# Nanobody mutations and predicted binding to TsaE

The target was the tRNA threonylcarbamoyladenosine biosynthesis protein TsaE from Elusimicrobiota.

Target sequence: MKTAEIASHSREETLALAGRFARALKGGEIVFLRGPIGAGKTVFVKGVAAALGLKSSPTSASFSLMKEYKNKHCRLFHIDLFRLEEGEVFNLGFEEMLEDDKAIILAEWPDPIRHMLPEDRLEMDFILQEGDDRVIALKSFGRVSDALLEALCKAAN

Starting nanobody (VHH), numbered sequentially along the chain: EVQLVESGGGLVQPGGSLRLSCAASGFTFSESWMSWVRQAPGKGLEWVATISSDGGSTYYVDSVKGRFTISRDNAKKSLYLQMNSLRAEDTAVYYCARVILSFGPDGLGWLILHRGQGTLVTVSS

In silico complex, binder last:
Amino acid sequence: MKTAEIASHSREETLALAGRFARALKGGEIVFLRGPIGAGKTVFVKGVAAALGLKSSPTSASFSLMKEYKNKHCRLFHIDLFRLEEGEVFNLGFEEMLEDDKAIILAEWPDPIRHMLPEDRLEMDFILQEGDDRVIALKSFGRVSDALLEALCKAAN
Amino acid sequence: EVQLVESGGGLVQPGGSLRLSCAASGFTFSESWMSWVRQAPGKGLEWVATISSDGGSTYYVDSVKGRFTISRDNAKKSLYLQMNSLRAEDTAVYYCARVILSFGPDGLGWLILHRGQGTLVTVSS
């Protein structure tokens, strides 16, 4: 397990981080996004999709819990389980997502589906500070996530 | 309260070696990235080396590559800098630093959250 921390002082800095993150992606990465509402998780996801040149597309899931972004080179799934209600059938479409081992998965509030996902993931915890300040704590849990974290930190040096 | 206490500095001849140590307390050392930075007389602060929280990744300024080795012992909450083949231009106060990535207008870089008081290394013939 590797760790790092990143300070962000604005929405613009969170978007700049998303751009750097996108450049480090090779496909198949799984990222868990934790933190309170308004911490910047969704801003980060949209920034990654934009930096990769991805467009949103209709998903076969038909629920607001999962969005697909794609172009001819790359697929990204944004999962947000904050509103998952007890007893709700939420795994429709997840089998298609899991079949594509080159798809990138960015999951907000991932705990309900953690058991369906590989152990290898990068966890990002968006920790509120004063005002618009955030500390984003990163933890990697495998070879693919380790490489992503290292690539991000190497660019800083 | 965060404390970083450097030791191991001294006077050494060119070509010699020194090992710097840093004792850390007041934060979760095993989850923090750490750096050595230095300040030569009359100069600004210069980054020397950075080590990842688990010690698996190391980064060096070009002028010390192959001569300096950064390492850590998370059980002892200690950071080290092994300095070999020392040169006169390595003369500086060396600081142990806890660092965090910060993304500002000029791009992603290391921000010093905490540093110690430093230890003097003098390389003189």
């Amino acid at each position: 397990m590797k760790t790092a921390e990143i300070a962000s002082h604005s929405r613009e800095e969170t978007l700049a981080l998303a751009g750097r993150f996108a450049r480090a992606l090779k496909g198949g990465e799984i990222v868990f996004l934790r933190g309170p509402i308004g911490a910047g998780k969704t801003v980060f996801v949209k920034g990654v999709a934009a930096a990769l040149g991805l467009k949103s597309s209709p998903t076969s899931a038909s629920f607001s819990l999962m969005k697909e972004y794609k172009n001819k080179h790359c697929r990204l799934f944004h999962i947000d389980l904050f509103r998952l209600e007890e007893g709700e059938v939420f795994n429709l479409g997840f089998e298609e997502m899991l079949e594509d081992d080159k798809a990138i998965i960015l999951a907000e509030w991932p705990d309900p589906i953690r058991h369906m996902l590989p152990e290898d993931r990068l966890e990002m915890d968006f920790i509120l500070q004063e005002g618009d300040d955030r500390v984003i704590a990163l933890k990697s849990f495998g070879r693919v996530s380790d490489a992503l974290l290292e690539a991000l930190c190497k660019a800083a040096n | 309260e965060v404390q970083l206490v450097e030791s191991g500095g001294g006077l050494v001849q060119p070509g010699g070696s020194l090992r710097l140590s840093c004792a850390a307390s007041g934060f979760t050392f095993s989850e923090s990235w750490m750096s050595w930075v230095r300040q030569a007389p009359g100069k600004g602060l210069e980054w020397v080396a950075t080590i990842s929280s688990d010690g698996g990744s190391t980064y060096y300024v070009d002028s010390v590559k192959g001569r300096f080795t950064i390492s850590r012992d998370n059980a002892k909450k200690s950071l080290y800098l092994q300095m070999n083949s020392l040169r006169a231009e390595d003369t500086a106060v060396y600081y142990c630093a806890r660092v965090i990535l910060s993304f500002g207008p000029d791009g992603l870089g290391w921000l010093i959250l905490h540093r110690g008081q430093g230890t003097l290394v003098t390389v003189s013939s």

All structures and binding effects described here were computed, and none was measured.

## 1. Y59A

Y59A, in the binder's CDR2, was predicted to be tolerated, and the starting design remained the incumbent. The tyrosine had rested against target K154 and N157, whereas alanine made no lasting contact. Target N157 also exchanged its hydrogen bond with binder W110 for a backbone bond with binder L108, which may have offset the missing ring.

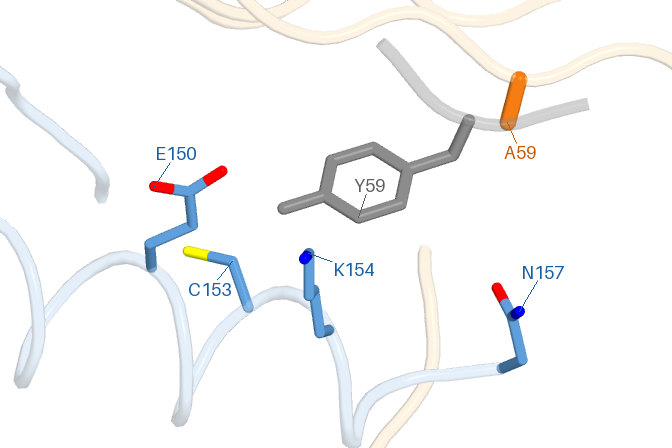
Y59A with target E150, C153, K154 and N157, showing the old side chain in gray, the new one in orange and target residues in blue. Throughout, dashed lines are the polar contacts of just the one model drawn; the text goes by what most predictions agree on, which may be fewer bonds.

## 2. S30Q

The CDR1 mutation S30Q was computed to be neutral and was not kept. Serine had only grazed target T3, and the longer glutamine found no stable partner. Elsewhere, binder R98 lost its salt bridge to target E5, and binder I100 lost contact with target A7 and V135, apparently at little cost.

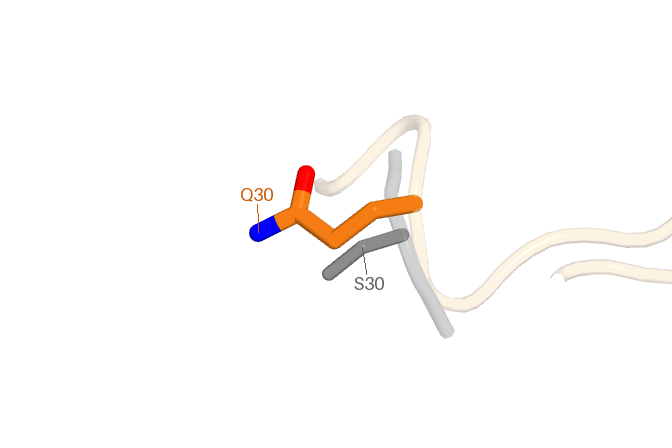
S30Q, with no target residue near enough to be drawn.

## 3. E31N

E31N, also in CDR1, was predicted to be tolerated, leaving the incumbent in place. Asparagine kept the backbone hydrogen bond to target T3 but, being uncharged, gave up the salt bridge to target K139. Binder L101 gained contact with target A156, while binder I100 lost it with target V135. The charge at position 31 therefore seemed dispensable.

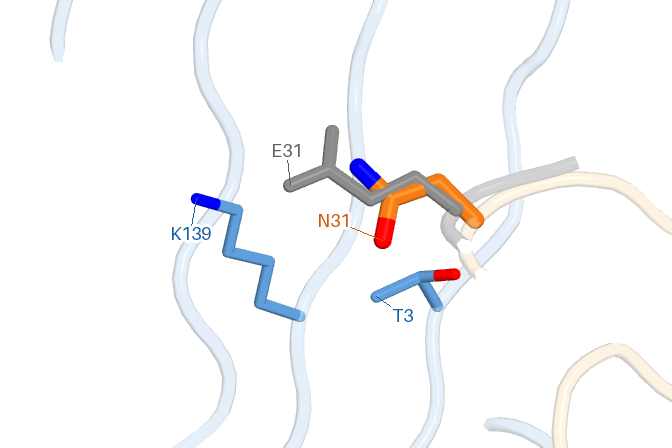
E31N beside target T3 and K139.

## 4. S53D+G56D

Together, the CDR2 mutations S53D+G56D were computed to be neutral, and neither was carried forward. Binder S53 had hydrogen-bonded to both the backbone and the side chain of target T3; aspartate retained only the side-chain bond. Binder D56 brushed target K2, where glycine had made no lasting contact.

New hydrogen bonds joined binder S57 to target K2 and binder Y59 to target E150, but the binder's R98 salt bridge and some I100 packing disappeared. These gains and losses may have cancelled.

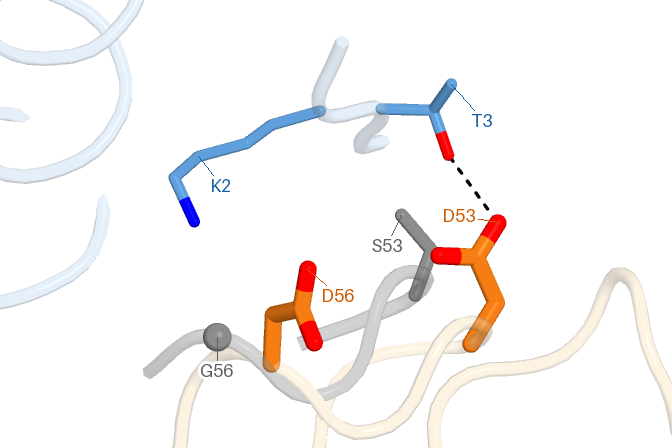
S53D+G56D with target K2 and T3.

## 5. D54L

D54L in CDR2 was predicted to be tolerated but did not displace the incumbent. A salt bridge with target K2 gave way to a glancing contact with target M1. Among other shifts, binder S53 lost its bond to the target T3 backbone, binder R98 lost its salt bridge, and binder L108 gained a backbone bond with target N157. The charge pair with target K2 did not appear essential in this background.

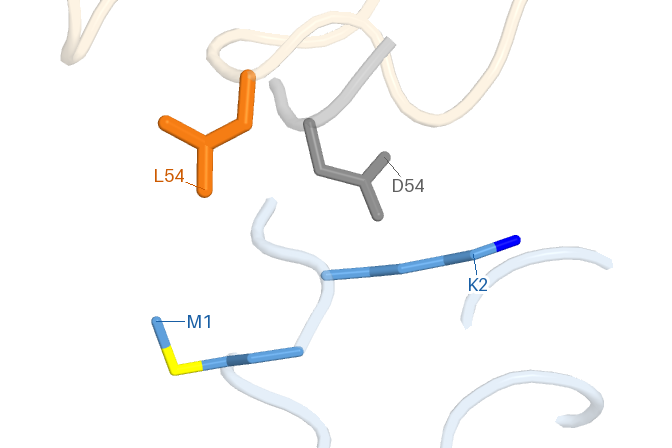
D54L next to target M1 and K2.

## 6. L101G

The CDR3 mutation L101G was predicted to be damaging and was dropped. Leucine had paired its backbone with target strand residues E5 and A7 while its side chain lay against target I6 and C153. The mutant could not be placed reliably on the target, so its contacts were unknown. Glycine removes the hydrophobic side chain and frees the backbone, which plausibly undermined both packing and strand pairing.

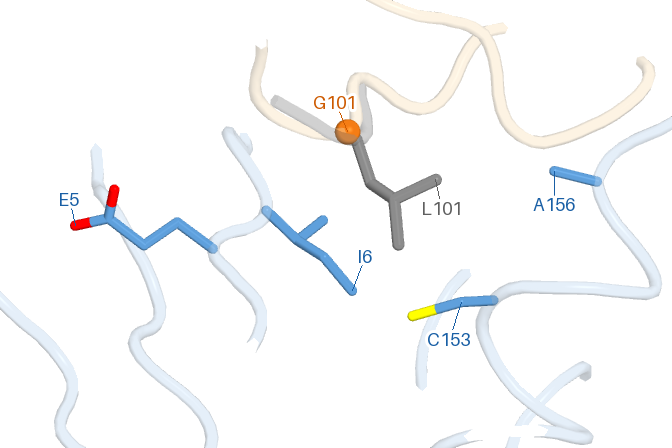
L101G with target E5, I6, C153 and A156.

## 7. I100D

I100D, at the neighboring CDR3 position, was computed to be unfavorable, so the incumbent stood. Isoleucine had packed against target E5, I6, A7 and V135, and no dependable binding geometry emerged for aspartate. A likely explanation was that a short, charged side chain suited this largely nonpolar patch poorly, particularly beside the acidic target E5.

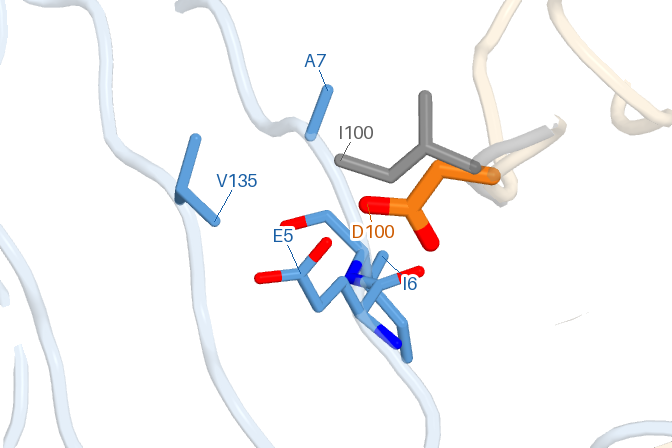
I100D laid onto the incumbent's pose, with target E5, I6, A7 and V135.

## 8. S30I+I100Y

The double mutant S30I+I100Y was predicted to be damaging and was set aside. In the incumbent, binder S30 had scarcely reached target T3, while binder I100 sat against the target's E5 to A7 stretch and V135. The mutant's placement was uncertain. Position 100 was the likelier cause given its closer involvement, but this pair alone could not separate the mutations.

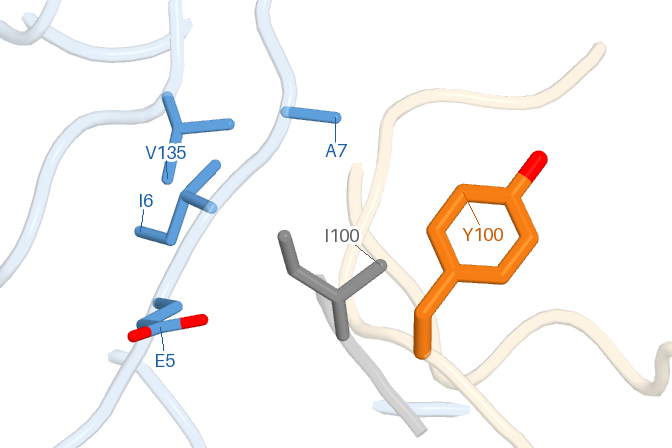
The I100Y mutation of this pair, with target E5, I6, A7 and V135.

## 9. I100Y

On its own, I100Y was computed to be unfavorable and was not retained. The preceding loss thus needed no contribution from S30I. Again, no trustworthy model showed what replaced the isoleucine's packing. Since both aspartate and tyrosine fared worse, the site seemed to prefer a compact aliphatic side chain, with the aromatic ring perhaps too bulky.

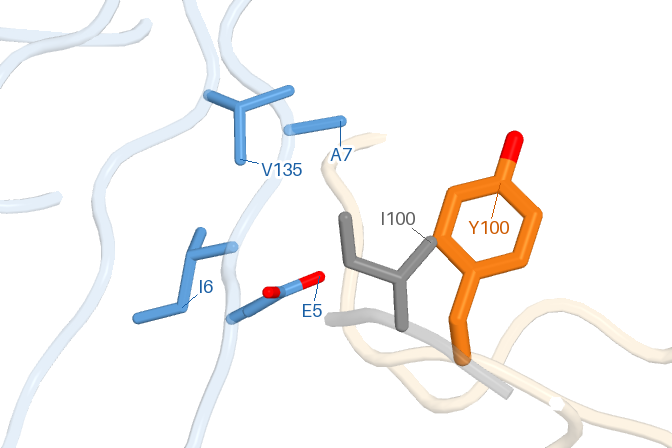
I100Y alone, with target E5, I6, A7 and V135.

## 10. W33H+F103N

W33H+F103N was predicted to be damaging, and the starting design remained the incumbent. In CDR1, binder W33 had hydrogen-bonded to the target T3 backbone and leaned on target A4 and C153. In CDR3, binder F103 had covered target helix residues A16, L17 and R20.

The mutant had no well-defined bound position. Both replacements were smaller and more polar, so lost hydrophobic packing was a reasonable explanation, although neither mutation could be singled out.

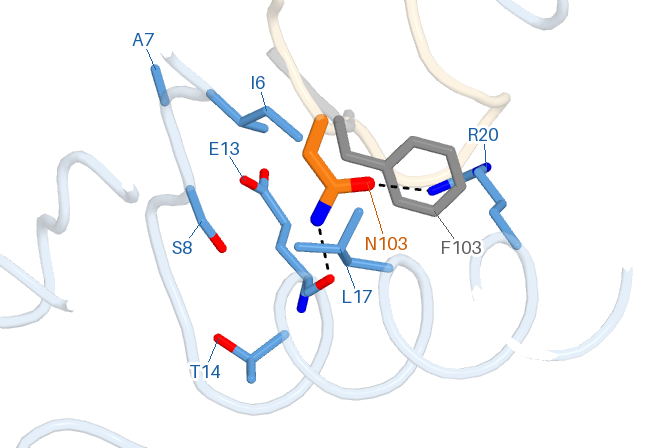
The F103N mutation of this pair, with target residues including E13, L17 and R20.

## 11. S53N

S53N in CDR2 was predicted to be strongly advantageous, and this mutant became the incumbent. Asparagine preserved the serine's hydrogen bonds to the backbone and side chain of target T3 and added packing against target K2 and T3. Binder L108 lost its contact with target A156.

The larger, neutral amide probably fitted more closely against the target strand while still donating a hydrogen bond. Aspartate, similar in size but lacking a side-chain donor, had lost the backbone bond in mutant 4, although G56D accompanied it there.

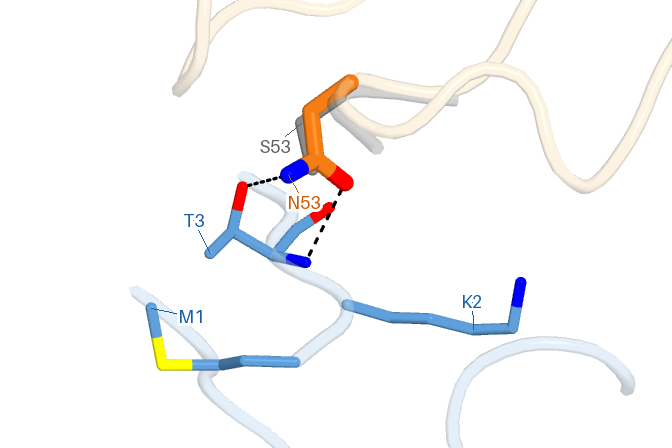
S53N with target M1, K2 and T3.

## 12. S102T

Added to the S53N incumbent, the CDR3 mutation S102T was computed to be neutral and was not adopted. Threonine, like serine, only skimmed target A7 and H9, so its extra methyl group seemed to add little. The model also showed a salt bridge between binder E31 and target K139 and packing between binder L108 and target A156, both absent from the incumbent, without a net benefit.

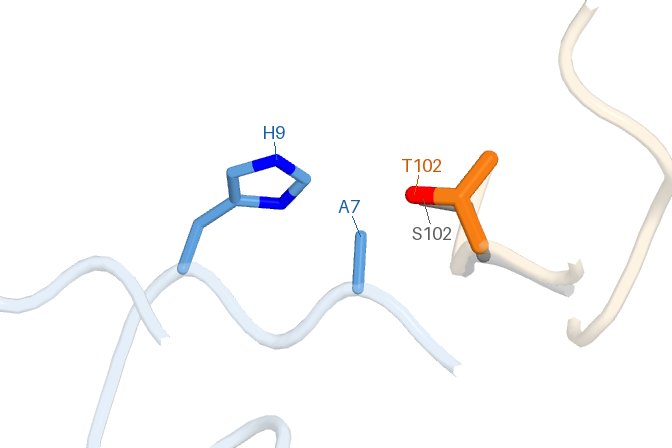
S102T beside target A7 and H9.

## 13. F103R+G109F

The CDR3 pair F103R+G109F was predicted to be severely damaging and was discarded. In the incumbent, binder F103 lay against target E13, A16 and L17, and binder G109 lightly touched target A156. No reliable complex was obtained for the mutant. Arginine may have suited the nonpolar part of the helix poorly, or phenylalanine at 109 may have crowded the loop; the two effects were not separated.

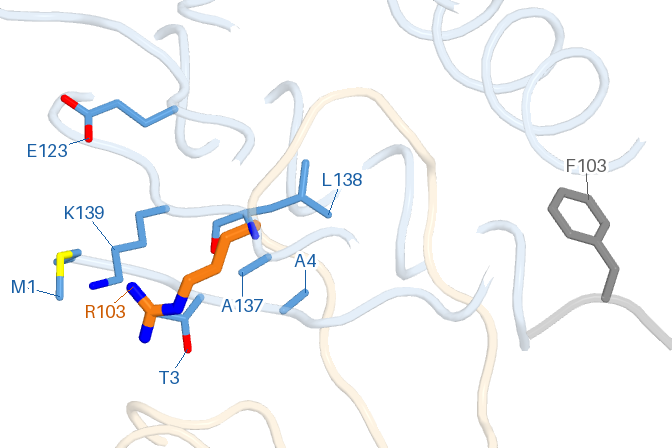
F103R in the mutant laid onto the incumbent's pose, with target residues including M1, T3, A4 and K139.

## 14. D54G+D106T

D54G+D106T was computed to be highly unfavorable, leaving the S53N incumbent unchanged. Binder D54 had formed a salt bridge with target K2, while D106 in CDR3 made only marginal contact with target R20. The mutant's own contacts could not be established.

The old contacts did not readily explain so large a loss, because D54L had removed the same salt bridge harmlessly in the starting design. Greater CDR2 flexibility from glycine and an altered CDR3 conformation were both possible.

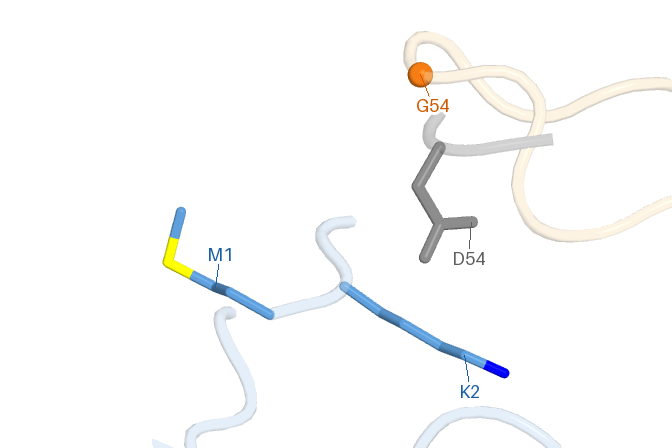
The D54G mutation of this pair, with target M1 and K2.

## 15. S52N

S52N in CDR2 was computed to be favorable and joined S53N in the incumbent. Serine had made no persistent contact, and asparagine only just reached target K2. The larger changes were nearby: binder N53 gained a hydrogen bond to the target M1 backbone, and binder E31 gained packing on target T3 and a salt bridge to target K139.

Meanwhile, binder Y59 lost its packing on target K154 and N157, and binder W110 its bond to target N157. The benefit may have been indirect, through better seating of CDR1 and CDR2 on the target's N-terminal strand.

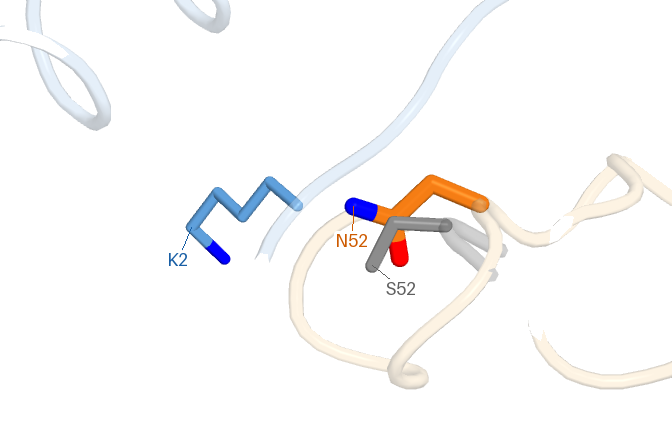
S52N beside target K2.

## 16. S102T+W110P

The CDR3 combination S102T+W110P was predicted to be advantageous, and both mutations entered the incumbent. Binder position 102 kept its faint contact with target A7 and H9. Binder W110 had rested on target A155, whereas proline had no regular partner, and binder L108 newly packed against target I6.

Proline restricts the backbone and may have shaped the loop to favor that packing. The neutral result for S102T in mutant 12 pointed toward W110P, but that test preceded S52N and proline was never tried alone, so a joint effect remained possible.

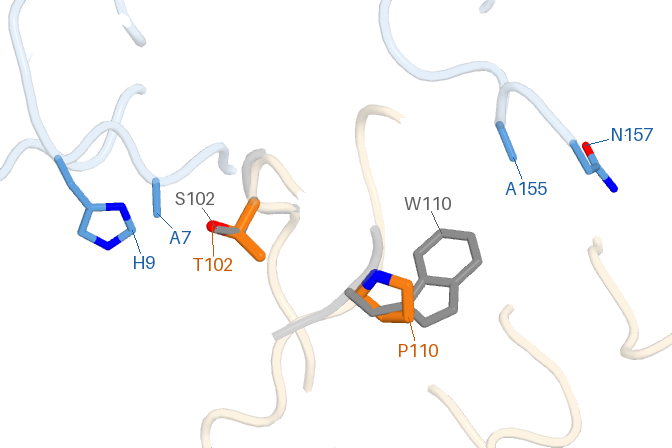
S102T+W110P with target A7, H9, A155 and N157.

## 17. S57T

S57T in CDR2 was predicted to be tolerated, and the incumbent stayed as it was. Serine had made slight contact with target E150, and threonine made none that persisted. The result was consistent with a peripheral position that contributed little to the interface.

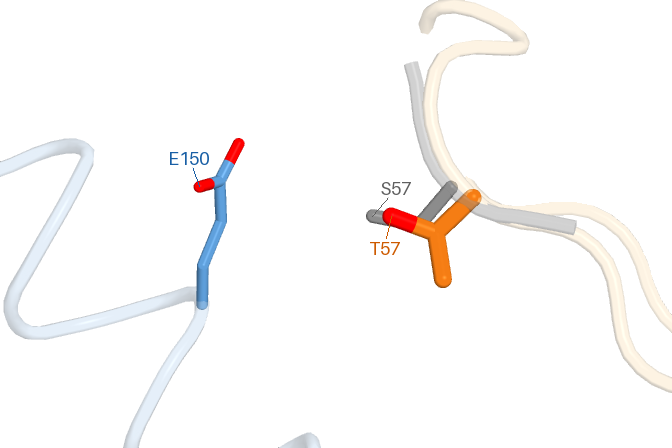
S57T with target E150.

## 18. S57T+F103D

S57T+F103D was computed to be strongly unfavorable and was rejected. Binder S57 had merely grazed target E150, while binder F103 had packed against target E13, A16 and L17. The mutant could not be positioned with confidence. Because S57T alone was tolerated in the same incumbent, F103D was the probable cause. Aspartate removed the aromatic surface and would have brought a negative charge near target E13.

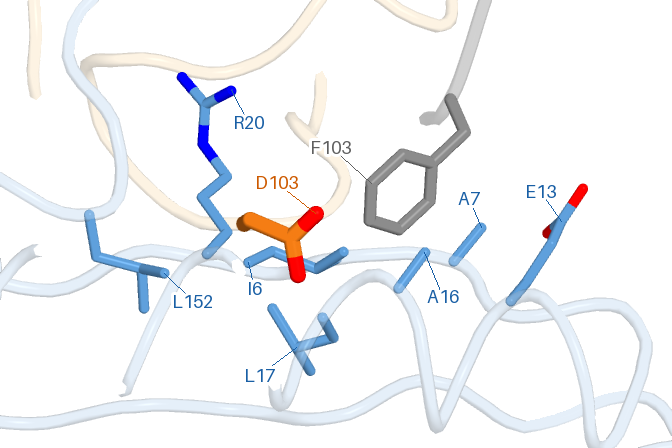
F103D in the mutant laid onto the incumbent's pose, with target residues including E13, A16, L17 and R20.

## The final design and what the predictions favored

The best design was mutant 16, which carried S52N+S53N+S102T+W110P. It was predicted to be far more favorable than the start, and its interface was modelled with confidence.

Final sequence: EVQLVESGGGLVQPGGSLRLSCAASGFTFSESWMSWVRQAPGKGLEWVATINNDGGSTYYVDSVKGRFTISRDNAKKSLYLQMNSLRAEDTAVYYCARVILTFGPDGLGPLILHRGQGTLVTVSS

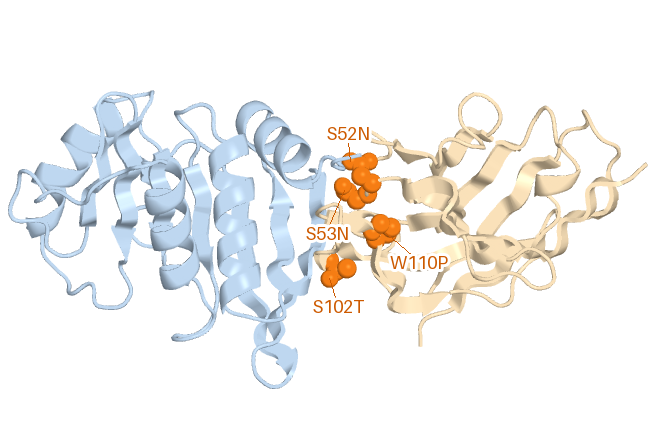
The whole final complex, with the target in pale blue, the binder in pale orange and side chains that differ from the start as orange spheres.

The predictions favored a binder that hydrogen-bonded along the target's N-terminal strand and placed hydrophobic side chains against the adjacent helices. Asparagine at binder position 53 gave the clearest gain; in the final model it bonded to the backbone of target M1 and T3 and packed on target K2 and T3. A second asparagine at 52 helped, probably indirectly. Binder W33 linked target T3 and A4 with C153, which argued for keeping its large ring, although it was never mutated alone.

In CDR3, the preferred residues were a compact aliphatic isoleucine at 100 against target E5, leucine at 101 for strand pairing and packing on target I6 and C153, and phenylalanine at 103 on the target helix at E13, A16 and L17. Binder T102 and P110 were favorable together, possibly through loop shape.

Binder positions 30, 57 and 59 accepted the single mutations tried, and the salt bridges from binder E31, D54 and R98 could each be lost from the starting design without a predicted penalty. The predictions argued against aspartate or tyrosine at 100, glycine at 101 and the D54G+D106T pair. They also disfavored every mutant with a polar or charged residue at 103, with the clearest evidence against aspartate.